# Mutating a nanobody against UPF0235 protein A3H29_11520

The target is UPF0235 protein A3H29_11520 from unclassified Acidobacteriota, or possibly one domain of it: MLADPAAEMIAPAPGGVLLAVRIVPRAGRSGVAGIRDGALLVRVNAPPVEGAANAELIEVLARLLDVPKRAVTIVAGERSRLKRVRVEGMTVEDVNAKCRMPNAQ

The starting binder is a 118-residue nanobody (VHH), numbered sequentially along its chain: QVQLVESGGGLVRPGGSLRLSCAASGSISNFGQMGWYRQAPGKQRELVARIFSSGSTFYADSVKGRFTISRDNAKNAVYLQMNSLKPEDTAVYYCNAFSSGTTSSEYWGQGTQVTVSS

Computed backbone of the complex, before any changes:
């Protein structure tokens, strides 16, 4: 049985989904940069592992997913480039669709 | 500023139905999503159902198959049809509207009480 990298990236969880995210700090612009090694790759301008980088990540994801920032919580890896993010009130299918076709700002 | 006003709450026996309405004072077509939250005494407010502008929906596990969210952009309204009501559905239900646009905006209604009791 082969694991689907997108399925590992996005897993169902009570009340929503868990999303695996890897940040690319100091990238010059913020936004989704693709999918690598089972994680959503997100550019942020802020330096890594600071509160600013985490806040910027939450803003990028909330805008991508069209949910309030409070619906997006980093639940693991707060001081790491590889993070687990909980998203409240979305299905795996909806998150997957938005991650593969990001909206313009 | 958009105002949201809920209606349709009340007292109902277990197994009964209620339809909640949320009327907006302005156009709801600009909101990326709308939804219903509820708060029972002594508990945190929880998401019940969400509907996106695309028409996609989300339901809390505790209400799946019993509740249906819908929207009517022409009437600037969102609805929650609640069937097979249980005592644990007793709560104040709040309408919520959100847009992530250029400047994010979020609005809450004042809430409507739903009581399910024999």
């Amino acid at each position: 049985m082969l694991a689907d990298p997108a399925a590992e990236m996005i897993a169902p969880a009570p009340g929503g989904v868990l999303l695996a995210v890897r940040i690319v700090p100091r990238a010059g612009r913020s936004g989704v940069a693709g999918i690598r090694d089972g994680a959503l790759l997100v550019r942020v301008n802020a330096p890594p592992v600071e509160g600013a980088a985490n806040a910027e990540l939450i803003e990028v994801l909330a805008r991508l997913l069209d949910v309030p920032k409070r619906a997006v919580t980093i639940v693991a890896g707060e001081r790491s480039r590889l993070k687990r993010v909980r998203v409240e009130g979305m299905t795996v299918e909806d998150v997957n669709a938005k991650c593969r076709m990001p909206n313009a700002q | 500023q958009v105002q949201l006003v809920e209606s349709g709450g009340g007292l109902v026996r277990p197994g009964g139905s209620l339809r909640l309405s949320c009327a907006a004072s302005g156009s709801i077509s600009n909101f990326g999503q709308m939804g219903w939250y509820r708060q029972a005494p002594g508990k945190q407010r929880e998401l019940v159902a969400r509907i996106f502008s695309s028409g996609s929906t989300f339901y809390a596990d505790s209400v799946k198959g019993r509740f249906t969210i819908s929207r009517d952009n022409a009437k600037n309204a969102v609805y929650l049809q609640m069937n097979s009501l249980k005592p644990e559905d007793t709560a104040v239900y709040y309408c919520n509207a959100f847009s992530s646009g250029t400047t994010s905006s979020e609005y809450w209604g004042q809430g409507t009480q739903v009581t399910v009791s024999s």

The site on the target includes helical Glu59, Arg63 and Arg70, with the loop Asp66–Val67–Pro68 between the two arginines. The nanobody's CDR3 lies against this stretch. Its CDR2 reaches a neighbouring patch formed by target Gly15, Glu88, Gly89, Met90 and Asp94.

All structures and binding changes here are computational predictions, not experimental observations. Each variant is made from, and compared with, the working design, meaning the best one so far.

## F98V and S100T

With F98V and S100T in CDR3, the variant is predicted to bind far worse. Originally, binder Phe98 packs on target Asp66, Val67 and Pro68, while Ser100 rests against Arg63 and hydrogen-bonds to Asp66. The variant has no reliable pose. Losing the ring or adding a branch at 100 could each be responsible.

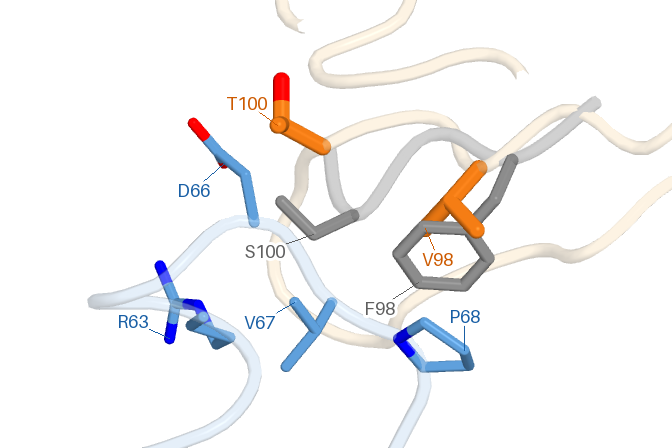
F98V and S100T near Arg63, Asp66, Val67 and Pro68, with old side chains gray, new ones orange and target residues blue. These views use one predicted model apiece and draw its polar contacts as dashes; the text follows the consensus of the predictions, so the two can differ.

## G101T and E106N

The CDR3 pair G101T and E106N also ranks far worse. Binder Gly101 normally hydrogen-bonds through its backbone to target Arg63, and Glu106 forms a salt bridge with Arg70. Threonine restricts backbone angles, and asparagine removes the negative charge. No dependable complex emerges, and the two effects cannot be separated.

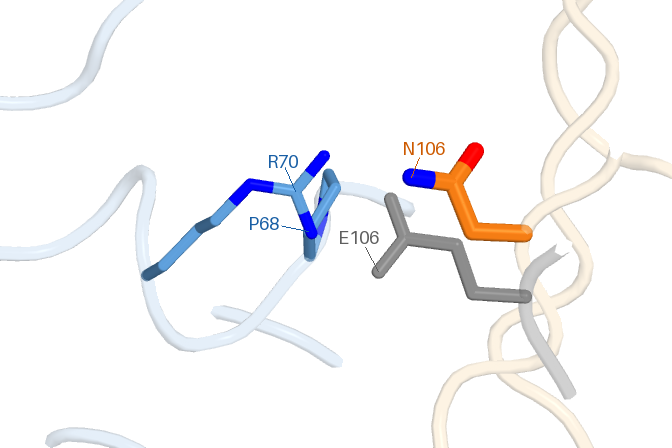
E106N beside target Pro68 and Arg70.

## F98L

F98L alone makes the modelled interaction much weaker. Leucine keeps position 98 hydrophobic, but the binder no longer settles convincingly on the target. The likely lesson is that the target's Asp66–Pro68 loop needs more than a greasy neighbour: flat aromatic rings pack especially well against proline and peptide backbone.

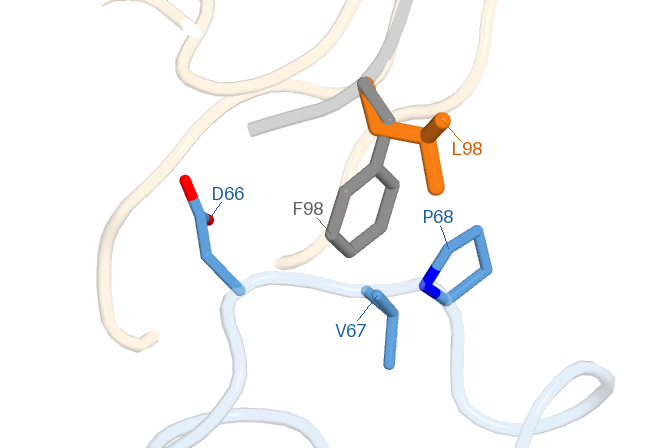
F98L near target Asp66, Val67 and Pro68, with the variant laid onto the earlier pose.

## S56V

In CDR2, S56V is predicted to be strongly deleterious. The hydroxyl of binder Ser56 hydrogen-bonds to target Asp94. Valine cannot donate that bond and would bring a branched, nonpolar group near a carboxylate, which may be why the variant's placement becomes uncertain.

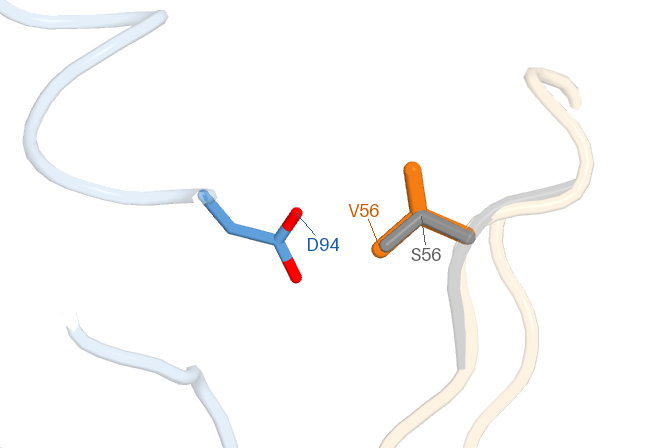
S56V near target Asp94, with the variant laid onto the earlier pose.

## N96I

N96I, at the base of CDR3, ranks far below the working design. Binder Asn96 only grazes target Arg70, yet with isoleucine there is no trustworthy pose. The contacts do not explain so large a loss, although the asparagine might help to shape the loop.

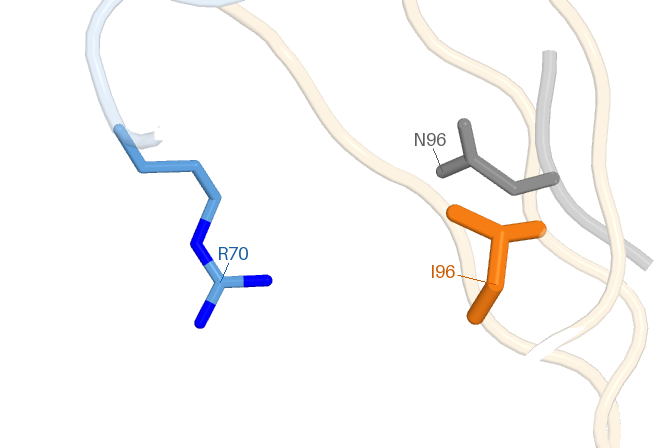
N96I beside target Arg70.

## S100Y and E106Y

Introducing two tyrosines, S100Y and E106Y, greatly weakens the modelled interaction. One ring replaces the small serine next to target Arg63 and Asp66, and the other replaces the acidic partner of Arg70. No clear binding mode remains. Crowding, the missing charge or both could account for this.

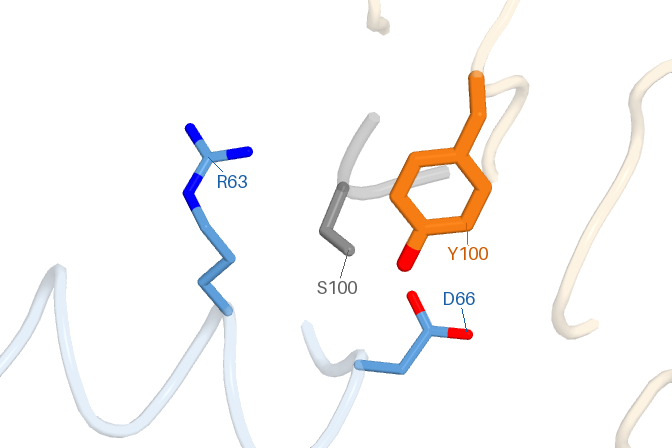
S100Y near target Arg63 and Asp66, with the variant laid onto the earlier pose.

## R50F and E106I

Combining R50F in CDR2 with E106I gives far worse predicted binding. Binder Arg50 ordinarily hydrogen-bonds to the backbone of target Glu88 and Gly89, and Glu106 pairs with Arg70. Neither hydrophobic replacement can supply such interactions, and the variant lacks a credible pose. Each mutation's share of the loss is unknown.

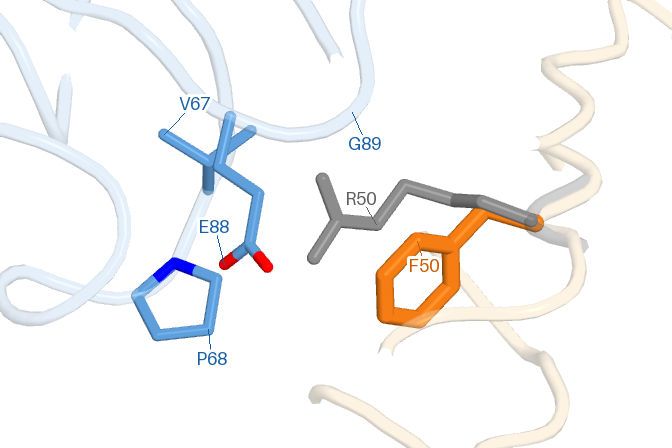
R50F near target Val67, Pro68, Glu88 and Gly89, with the variant laid onto the earlier pose.

## F98M

F98M is predicted to be highly deleterious. Methionine is long and flexible, so it might seem able to fill phenylalanine's place on target Asp66, Val67 and Pro68, but no reliable complex forms in the model. Together with leucine, this suggests that the rigid, flat surface matters.

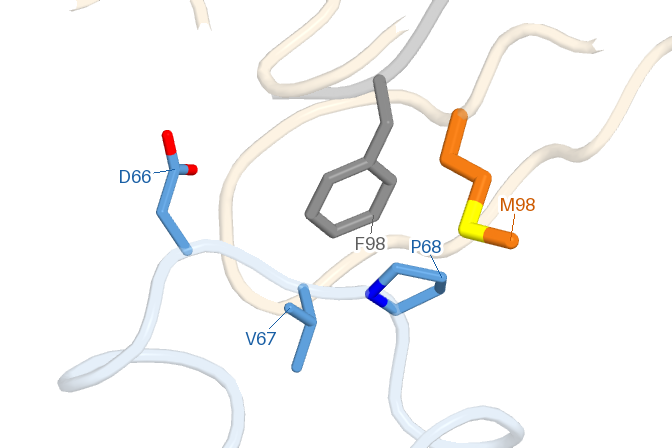
F98M beside target Asp66, Val67 and Pro68.

## S100R

The S100R variant ranks much worse, and its position on the target is unresolved. An arginine could in principle pair with target Asp66. However, binder Ser100 also lies against target Arg63, so the replacement adds bulk and positive charge beside another arginine. The threonine and tyrosine variants are consistent with limited room here, though both carried a second mutation.

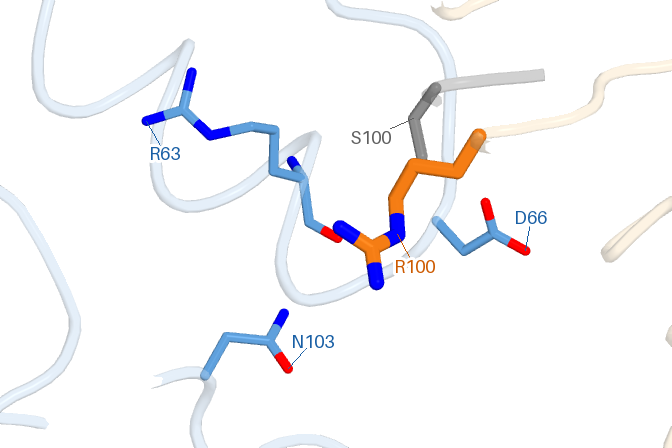
S100R with target Arg63, Asp66 and Asn103.

## S29F and G32K

With S29F and G32K in CDR1, the modelled interaction gets stronger, and both mutations enter the working design. Position 29 has no stable target contact before or after. Binder Gly32 scarcely reaches target Asp66, whereas Lys32 packs against it, placing a positive side chain by an acidic one.

The interface also shifts. Framework Tyr37 now packs on and hydrogen-bonds to target Glu88. Binder Arg50 comes close to the like-charged Arg70 and loses its bond to the Gly89 backbone. Binder Ser100 gives up its hydrogen bonds to Asp66, so those are apparently dispensable. Lysine offers the more visible explanation for the gain, but neither mutation is tested alone.

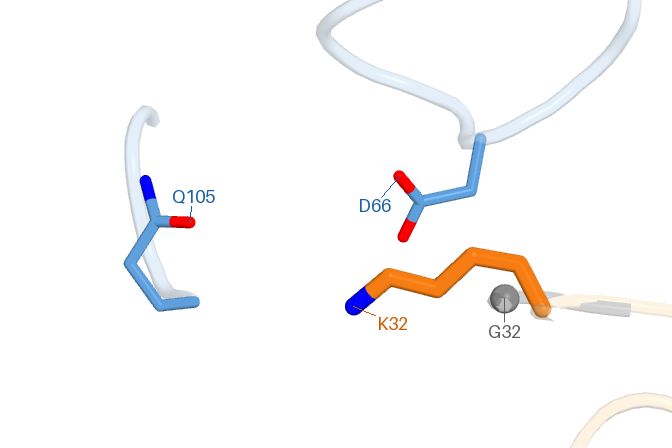
G32K with target Asp66 and Gln105.

## S56T

The conservative mutation S56T is predicted to bind worse. Threonine retains a hydroxyl, yet it only brushes target Asp94 where serine made a hydrogen bond. Binder Lys32 also stops packing on Asp66. The added methyl group probably hinders the hydroxyl's approach, which fits the larger loss with valine, branched and lacking a hydroxyl altogether.

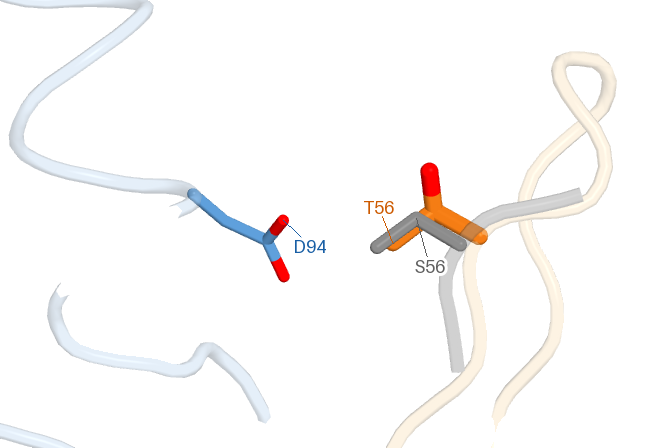
S56T beside target Asp94.

## Q33S

Q33S in CDR1 ranks better and is carried forward. Like the glutamine before it, binder Ser33 hydrogen-bonds to the backbone of target Asp66. Binder Arg50 gains packing on Val67 but loses a salt bridge with Glu88, and Tyr37 stops packing on that glutamate. The contacts give no clear verdict, but a shorter side chain may make the same bond with less crowding and less loss of flexibility.

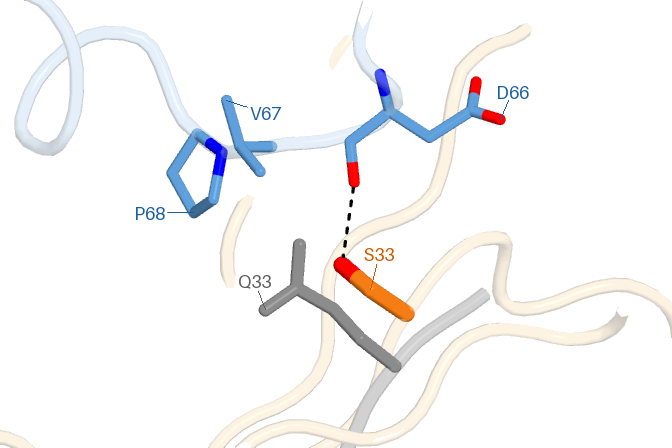
Q33S beside target Asp66, Val67 and Pro68.

## F98Y

F98Y is predicted to be beneficial, so it joins the working design. Binder Tyr98 packs on target Asp66, Val67 and Pro68 just as phenylalanine does. Elsewhere, Arg50 recovers its salt bridge with target Glu88, and binder Ser104 gains a hydrogen bond to Glu59. Tyrosine preserves the ring that leucine and methionine lack. Its hydroxyl has no identified partner on the target, so the benefit may come from a subtle reseating of the binder.

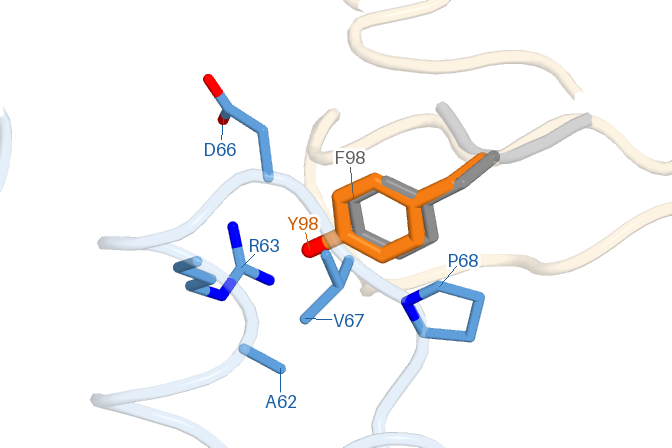
F98Y among target Ala62, Arg63, Asp66, Val67 and Pro68.

## S56D and F58W

Making S56D and F58W together in CDR2 weakens the modelled interaction. Binder Asp56 replaces the hydrogen bond to target Asp94 with a close approach of two negative charges. Trp58 keeps phenylalanine's packing on Gly15, Gly89 and Met90 but misses Gly16. In CDR3, Thr102 also loses its backbone bond to target Arg63. Repulsion is a plausible cause, though tryptophan may contribute.

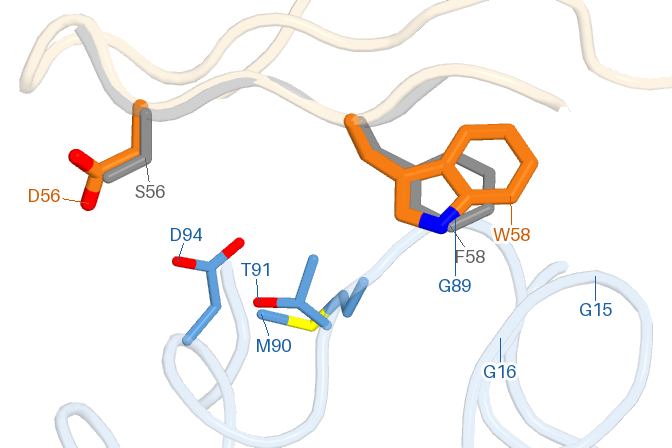
S56D and F58W near target Gly15, Gly16, Gly89, Met90, Thr91 and Asp94.

## S56T and Y98S

The variant carrying S56T and Y98S ranks far worse, with no convincing pose. Serine removes the ring that covers the target's Asp66–Pro68 loop, while threonine alters the partner of Asp94. S56T alone was milder in an earlier working design, so the missing ring probably adds to the damage.

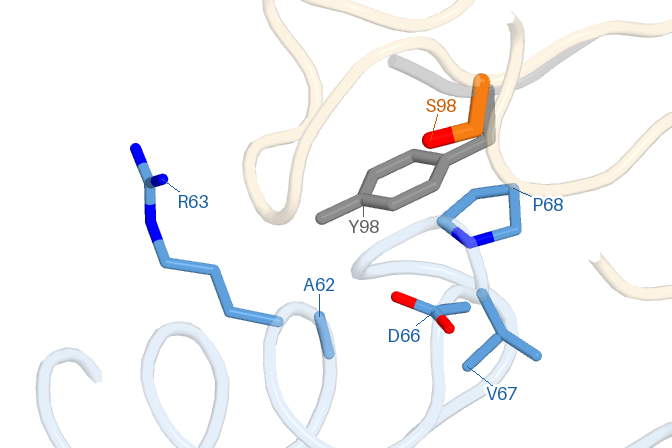
Y98S near target Ala62, Arg63, Asp66, Val67 and Pro68, with the variant laid onto the earlier pose.

## Y98W

With Y98W, predicted binding is far worse. Tryptophan still packs on target Asp66, Val67 and Pro68, but the surrounding contacts suffer. Binder Ser33 loses its bond to the Asp66 backbone, Arg50 leaves Val67, and Thr102 loses its backbone bond to Arg63. The larger double ring seems to displace its neighbours, so aromatic character helps only at the appropriate size.

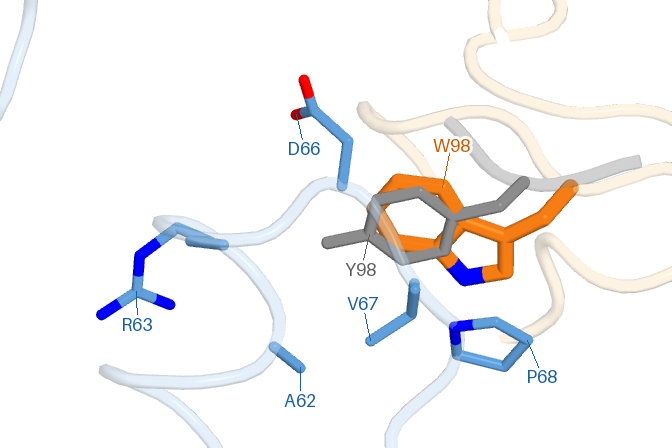
Y98W among target Ala62, Arg63, Asp66, Val67 and Pro68.

## S104Y

S104Y in CDR3 makes the modelled interaction much weaker. Binder Ser104 hydrogen-bonds to target Glu59, whereas Tyr104 finds no lasting contact. The backbone bonds from binder Gly101 and Thr102 to Arg63 disappear too, suggesting that the bulky ring moves this part of the loop away from the helix.

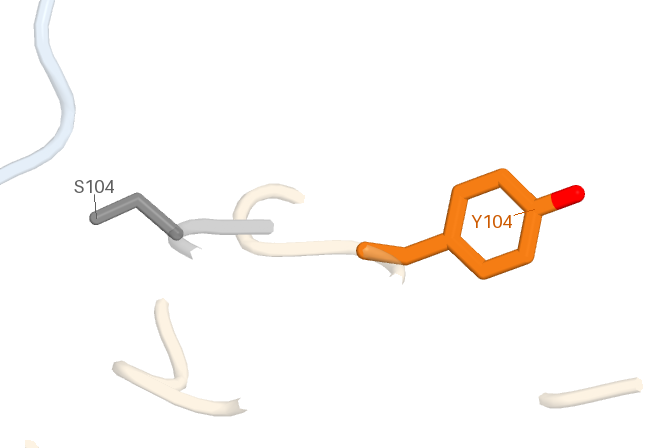
S104Y with the old binder laid onto the new pose, where no target residue is close enough to be drawn.

## The resulting design

The best design overall carries S29F, G32K, Q33S and F98Y: QVQLVESGGGLVRPGGSLRLSCAASGSIFNFKSMGWYRQAPGKQRELVARIFSSGSTFYADSVKGRFTISRDNAKNAVYLQMNSLKPEDTAVYYCNAYSSGTTSSEYWGQGTQVTVSS

It ranks far better than the starting nanobody, and its interface is predicted with confidence.

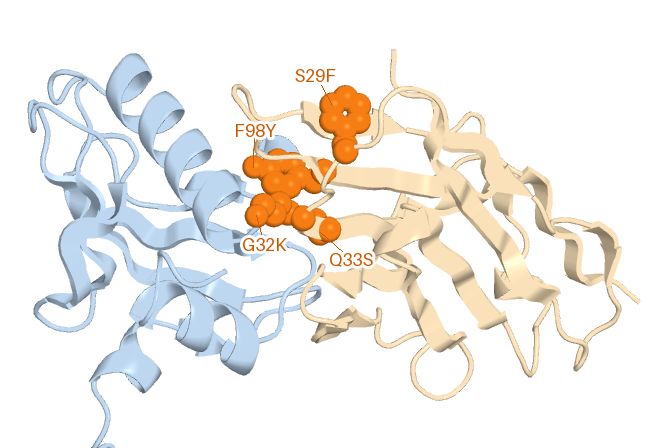
The whole final complex, with the target pale blue, the binder pale orange and side chains that differ from the start as orange spheres.

## What this target wants from a binder

The predictions favor a six-membered aromatic ring at binder position 98, preferably tyrosine, lying on the target's Asp66–Pro68 loop. Leucine, methionine and tryptophan all fare much worse. Nearby, they favor a short hydrogen-bonding serine at 33, and Lys32 against Asp66, the latter tested only with Phe29.

Small polar residues are preferred at two other points: Ser56 for target Asp94 and Ser104 for Glu59. Binder residues 100–102 hold target Arg63 through their backbone, and the results support keeping Ser100 and Gly101, as well as Asn96 at the loop's base.

The rest of the modelled interface pairs binder Glu106 with target Arg70, and Arg50 with Glu88. Framework Tyr37 hydrogen-bonds to both of those target residues, while Phe52 and Phe58 cover Met90 and its surroundings. These are sensible to retain, although none is tested individually.

The predictions argue against branching or negative charge at 56, added bulk at 100 or 104, and exchanging the charged residues at 50 and 106 for neutral ones.